Q: An arginine on the target, an XRE family transcriptional regulator, meets acidic, basic and aromatic side chains of a 63-residue minibinder all at once.

The target sequence is MTKNRDNTSLEPEFGVDSRYKTTKEREQDSAALMQARLERMKNIPKEQILRAKLLQLKLKMENYLKEPVYDEENHFAEFLKTYVDTIYSKRSEFARDINVTPVFLSKVINRHREPKEEFILKLMIHSEKVFQHVAEFHKKTWYQVYLHEKLCDTMSSQDEWRPEIEKQIKLTEFFQN

The starting binder is MTEKEKVILALKEEFATGDIDLFVFGVYEALKLPEEEQQEVLDALSPDAKENVFKFLEEEKNN

Folding the sequences together gives this model.
Amino acid sequence: MTKNRDNTSLEPEFGVDSRYKTTKEREQDSAALMQARLERMKNIPKEQILRAKLLQLKLKMENYLKEPVYDEENHFAEFLKTYVDTIYSKRSEFARDINVTPVFLSKVINRHREPKEEFILKLMIHSEKVFQHVAEFHKKTWYQVYLHEKLCDTMSSQDEWRPEIEKQIKLTEFFQN
Amino acid sequence: MTEKEKVILALKEEFATGDIDLFVFGVYEALKLPEEEQQEVLDALSPDAKENVFKFLEEEKNN
């Protein structure tokens, strides 16, 4: 009563779901990709690489503004971190260029301190100068990202502020008959 | 892996990880592909990744 026979020769080597690669195949693909990246990135001028990275950042910020997500991530801080780390080898160099302390910059990037408006204005001007040679960039984008982040924080925390704020609201008659 | 497959893998991994060097590699290698294959790369990506890559390629072709 043994089932022998099966048609192992009728199916592809992969079986039913060849879309899923094994761990070994994924590691081999990652290694091949890393090798190709190292070889071909050598031939791209550093200025062109910088331009590509900044253009990608611009596009990511613009996409965020189309459909902001409120979650536990601080998207302004992440975009700022990417901006600084893309342009500068040391964050203290950026801090010097916009006349803020390295400690303040670190706290903003690491979400320990809210940026003040003056910081955002400095960032807007700095990015306007940087993007002159990259792509059209609306410097207000930084302020818009910050404000969307704050709006999302406010709306996601309604359970915390609504009970107390609602108690302070009184209605007067607004309509006249 | 074919050149197209490398590009697709790089752009999917960039979208998942945020590795910007993968993005740079992927878009410039995509530009070397025939236009039909560039479209196949775009069609293999998620909608959000596709839009970013498409906009980048259009910007580079206009420069």

How do they fit together?

A: The structures and binding changes here are all computed predictions, not measurements. That arginine, Arg40, forms salt bridges with binder Glu3 and Glu29, with Lys6 nearby and Phe25 against it. The site is mostly helical, mixing positive charges with nonpolar residues such as Leu33, Met41 and Leu55, and the binder faces it with helices 1, 2 and 4. Each candidate is built on, and compared with, the best design so far, called the parent.

Q: What is the expected affinity change for Phe56Val?

A: A decrease. Phe56, on binder helix 4, rests against target Ala52 and Leu55. Valine may be too short to fill that space, but this candidate has no reliably modelled binding position to confirm it.

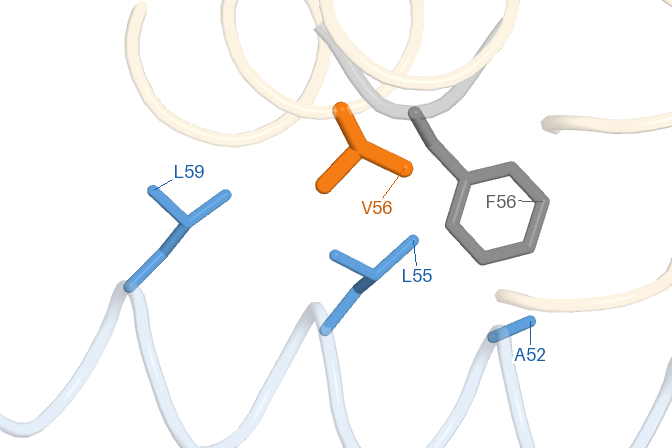
Phe56Val beside target Ala52, Leu55 and Leu59, with the old side chain gray, the new one orange and target residues blue. Each close-up shows one of several predicted models, with close polar atoms joined by dashes; the discussion ignores those that don't recur across predictions.

Q: How does Ala10Gln rate as a mutation?

A: Harmful to predicted binding. Ala10 in helix 1 touches target Leu33. The candidate cannot be placed with confidence; a longer, polar side chain plausibly crowds that nonpolar contact.

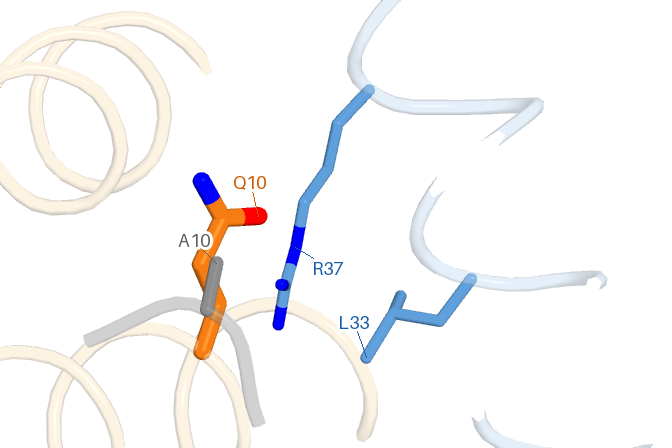
Ala10Gln beside target Leu33 and Arg37.

Q: What does Glu29Asp + Asn52His do to binding strength?

A: Predicted strength falls. In the parent, Glu29 in helix 2 lies against target Arg40 and pairs with its charge, while Asn52 in helix 4 only grazes target Leu59, Lys60 and Asn63. No dependable complex emerges, and this pair cannot show which mutation is responsible.

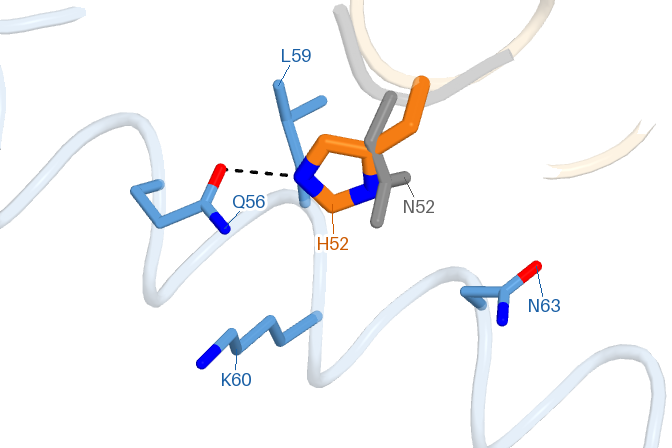
Asn52His beside target Gln56, Leu59, Lys60 and Asn63.

Q: Is Glu14Tyr + Phe56Val a stronger binder, a weaker one, or unchanged?

A: Far stronger, by prediction, and it becomes the parent. Glu14 in helix 1 has a hydrogen bond to target Gln56 and a salt bridge to Lys60. Tyrosine gives up the bridge, keeps the hydrogen bond and adds packing against Gln56. Val56 holds target Leu55 but no longer reaches Ala52.

Elsewhere, binder Asn52 gains a hydrogen bond to target Gln56, Tyr28 gains one to the backbone of target Gln48, and Glu59 meets target Ala135. Binder Asp21 loses its bridge to Lys53, and Val24 leaves target Ala52. Since Phe56Val alone is unfavorable, tyrosine probably drives the gain, offering both a broad ring and a hydroxyl.

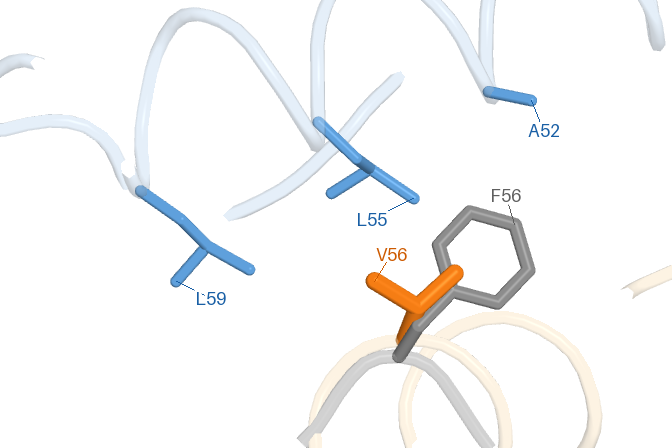
Phe56Val beside target Ala52, Leu55 and Leu59.

Q: What affinity change is expected from Lys32Tyr?

A: None to speak of, so the parent stays. Lys32 in helix 2 puts a positive charge near target Arg40, which tyrosine merely brushes. The binder shifts, taking Lys6 away from Arg40 but also breaking Glu3's bridge to it. Relieved repulsion and lost attraction may cancel.

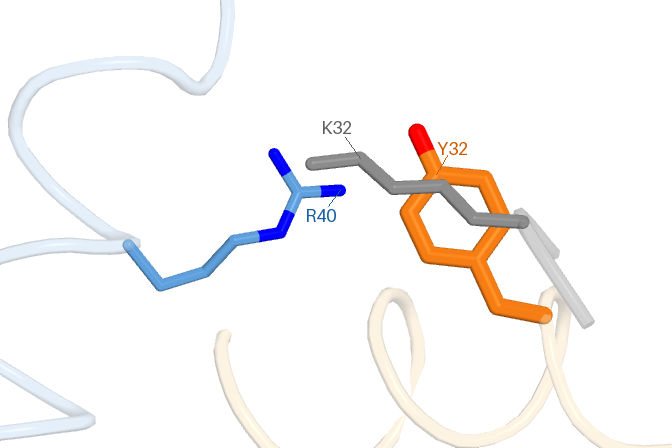
Lys32Tyr beside target Arg40.

Q: How would you rate Glu59Arg?

A: Harmful, the prediction says. Either side chain at this helix 4 position contacts target Leu55 and Ala135. Binder Tyr14 gains a hydrogen bond to target Lys60, while binder Glu60 comes off Leu55. A positive charge may be unwelcome near target Arg51, though the contacts do not settle it.

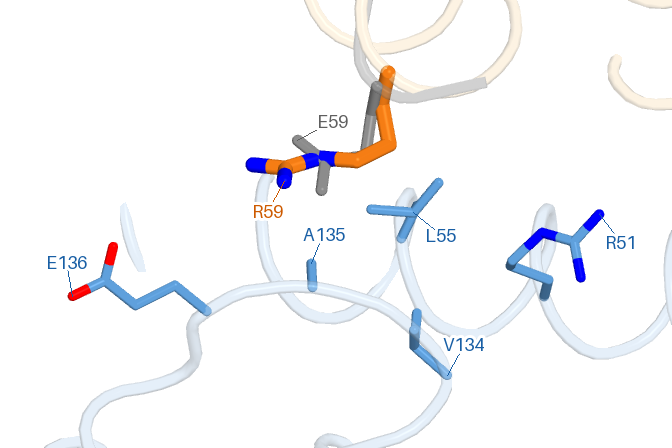
Glu59Arg beside target Arg51, Leu55 and Ala135.

Q: What is the impact of Asn52Val?

A: Predicted binding strength drops sharply. The parent's Asn52 hydrogen-bonds to target Gln56, which valine's side chain cannot do. That is the likely cost, although the candidate's placement is too uncertain to inspect.

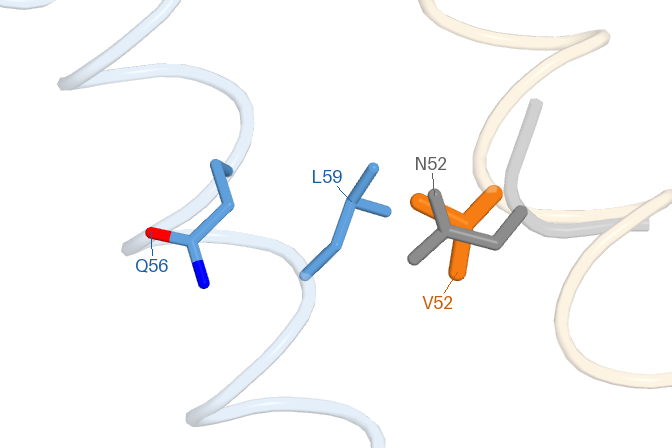
Asn52Val beside target Gln56 and Leu59.

Q: Where does Asn52Glu belong: stronger, weaker or no change?

A: Much weaker, as modelled, with no trustworthy arrangement on the target. Glutamate is polar, but it is longer than asparagine, charged and unable to donate a hydrogen bond, so it may not reproduce the link to target Gln56.

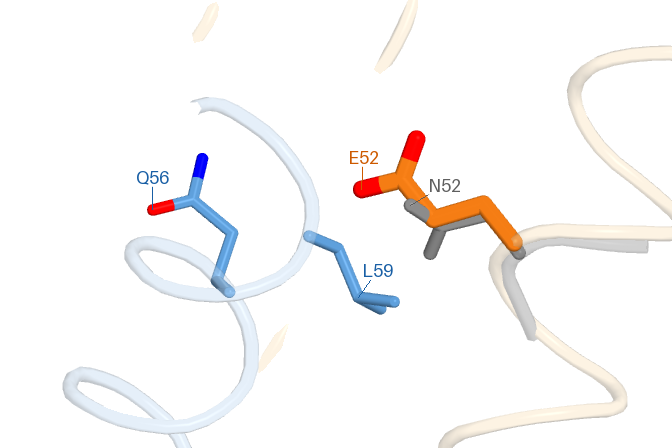
Asn52Glu beside target Gln56 and Leu59.

Q: And the expected affinity change for Asn52Trp?

A: A large decrease, again without a well-defined complex. A bulky ring presumably cannot take over the small amide's bond to target Gln56.

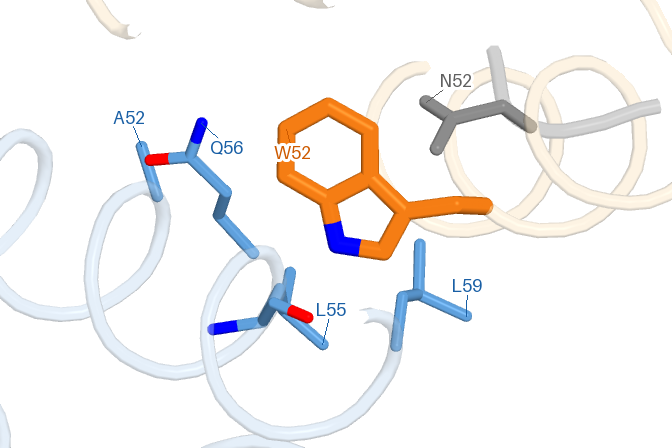
Asn52Trp beside target Ala52, Leu55, Gln56 and Leu59.

Q: How does Glu29Asp rate by itself?

A: Harmful to computed binding. Aspartate keeps both the packing and the salt bridge with target Arg40, so the local contacts do not explain it. Farther off, binder Lys6 moves away from Arg40 and Val56 loses target Leu55. Perhaps the shorter acid holds its bridge at the expense of fit elsewhere.

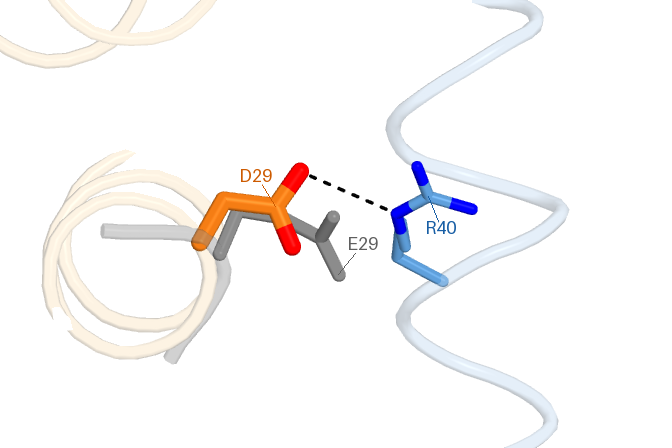
Glu29Asp beside target Arg40.

Q: How does Asp19Trp + Glu59His affect binding strength?

A: It is predicted to fall steeply. Asp19, in a binder loop, has a salt bridge to target Arg37, whereas tryptophan finds no lasting partner. His59 keeps target Ala135 and hydrogen-bonds to the Val134 backbone, but leaves Leu55. Binder Glu60 loses both target Arg51 and Leu55, and Lys6 moves away from target Arg40. The lost bridges could explain the drop, but neither mutation can be blamed alone.

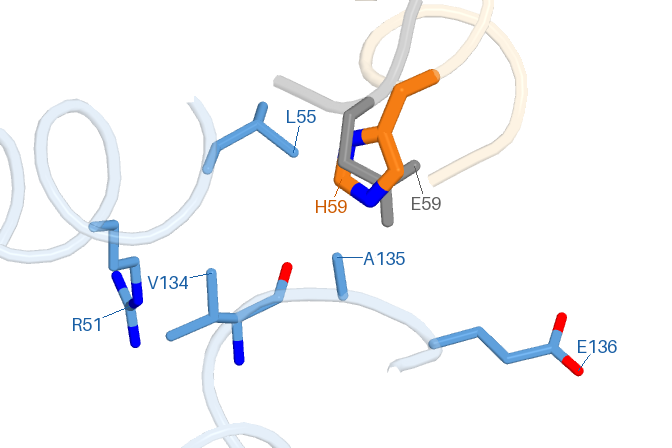
Glu59His beside target Leu55, Val134 and Ala135.

Q: Is Asp21Gln stronger, weaker or the same?

A: Stronger in the prediction, making it the new parent. Asp21 in helix 2 touches target Met41, while glutamine reaches Ile44. Neighboring binder Ile20 trades target Gln56 for Ile49 and Ala52, although Glu3's bridge to target Arg40 and Tyr28's bond to target Gln48 disappear. With the aspartate already lacking its salt bridge, a longer, neutral side chain may better suit this nonpolar patch.

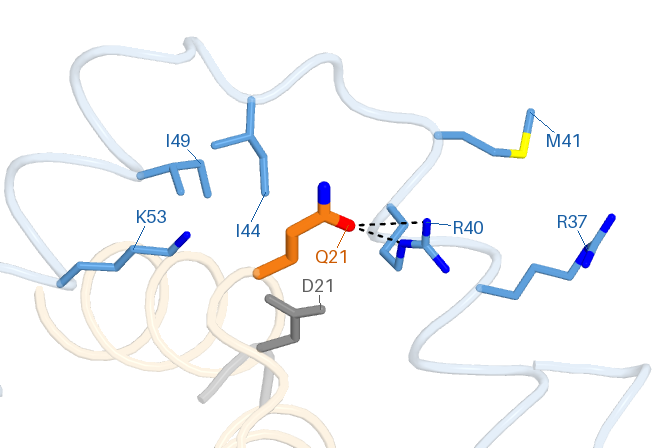
Asp21Gln beside target Met41, Ile44, Ile49 and Lys53.

Q: What is the expected affinity change for Lys6Leu?

A: An increase, and the mutation is carried forward. In this parent, Lys6 in helix 1 has no consistent target contact, whereas leucine settles against target Leu33 and Ala36. The binder shifts so that its Glu3 regains Arg40, its Leu9 meets Asp29 and its Ala10 meets Leu33. In exchange, its Ile20 leaves Ile49 and Ala52, and its Glu51 loses a bridge to Lys66. Leucine seems to anchor helix 1 on a nonpolar surface that lysine leaves unused.

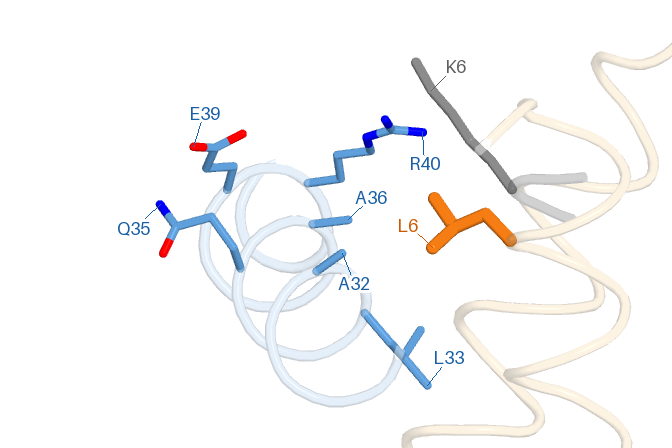
Lys6Leu beside target Leu33, Ala36 and Arg40.

Q: How does Asn52Glu rate on this parent?

A: Very harmful to predicted binding. The hydrogen bond is gone, and glutamate only skims target Gln56 and Leu59. Binder Tyr28 also loses target Ile44. This suggests that polarity alone is not enough at this position.

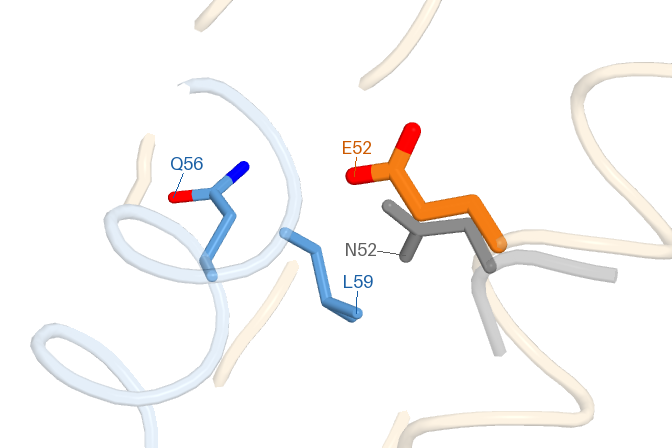
Asn52Glu beside target Gln56 and Leu59.

Q: What impact does Glu59Asp have?

A: Computed binding strength decreases greatly. Aspartate forms a salt bridge with target Arg51 but abandons Leu55 and Ala135. Binder Leu6, Val24 and Asn63 also lose target Ala36, Ile49 and Arg51, respectively. New contacts from binder Ile20, Gln21 and Glu51 to target Ala52, Arg37 and Lys66 evidently do not compensate. With arginine also unfavorable here, glutamate's combination of reach and charge may be what matters.

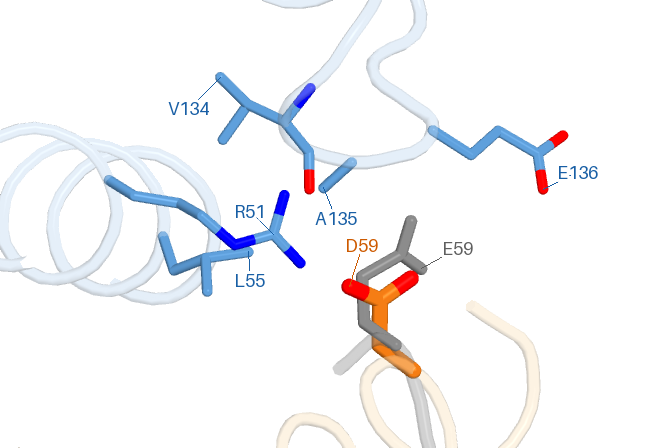
Glu59Asp beside target Arg51, Leu55 and Ala135.

Q: Does Asn52Thr sort as stronger, weaker or unchanged?

A: Far weaker, by prediction. Threonine leans on target Leu59 instead of bonding to Gln56, and binder Lys55 loses its own contact with Leu59. A hydroxyl can form hydrogen bonds, but this short, branched side chain apparently lacks asparagine's geometry.

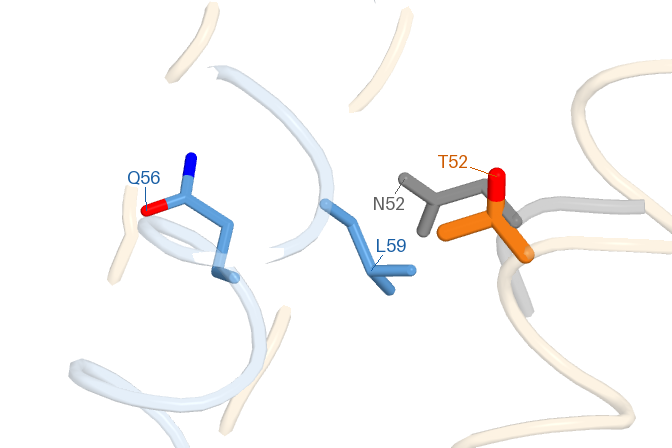
Asn52Thr beside target Gln56 and Leu59.

Q: What change in affinity is expected for Glu60Leu?

A: An increase, so this candidate becomes the parent. Glu60 in helix 4 bridges to target Arg51 and touches Leu55. Leucine gives up the charge pair and packs against both, probably using the hydrocarbon stretch of the arginine. Binder Tyr14 also gains a hydrogen bond to target Lys60, and Val24 meets target Lys53. Nonpolar coverage appears to be worth more here than the salt bridge.

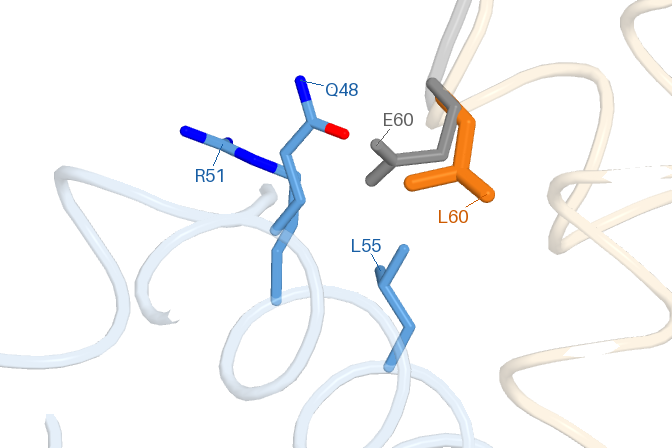
Glu60Leu beside target Gln48, Arg51 and Leu55.

Q: Which candidate is best overall?

A: The one carrying Lys6Leu + Glu14Tyr + Asp21Gln + Phe56Val + Glu60Leu. Its predicted binding is far better than the starting design's, and its interface is modelled with confidence.

Its sequence is MTEKELVILALKEYFATGDIQLFVFGVYEALKLPEEEQQEVLDALSPDAKENVFKVLEELKNN

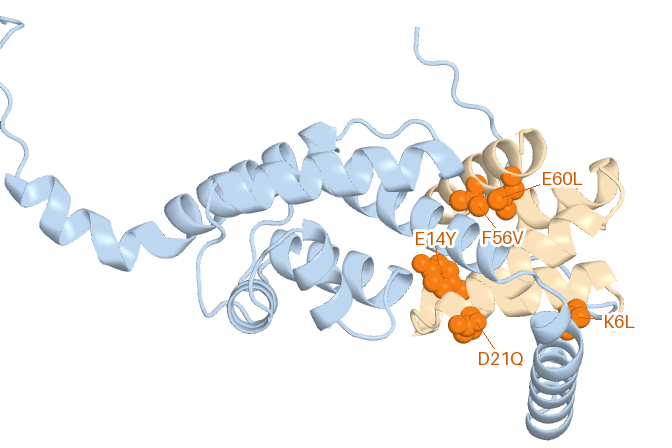
The final complex, with the target pale blue, the binder pale orange and side chains that differ from the start as orange spheres.

Q: What does this target want from a binder?

A: The predictions favor well-placed hydrogen bonds to target Gln56, from tyrosine at binder position 14 and asparagine at 52. Around them they favor nonpolar packing: Leu6 and a small Ala10 against target Leu33, and Leu60 against target Arg51 and Leu55. Binder Val56 also touches Leu55, but is supported only alongside Tyr14. On helix 2, Ile20, Leu22, Phe23, Val24, Phe25 and Tyr28 form a broad contact face, though no candidate varies them. Glutamine is preferred to aspartate at 21, even without a clear contact of its own in the final complex.

The predictions also favor keeping binder Glu29 at target Arg40, Glu59 at target Leu55 and, less certainly, Asp19 at target Arg37. They argue against replacing binder Asn52, putting glutamine at 10, shortening Glu29 or Glu59, or reversing the charge at 59. Despite the site's many positive charges, they give no support to gaining a salt bridge at the cost of packing against target Leu55.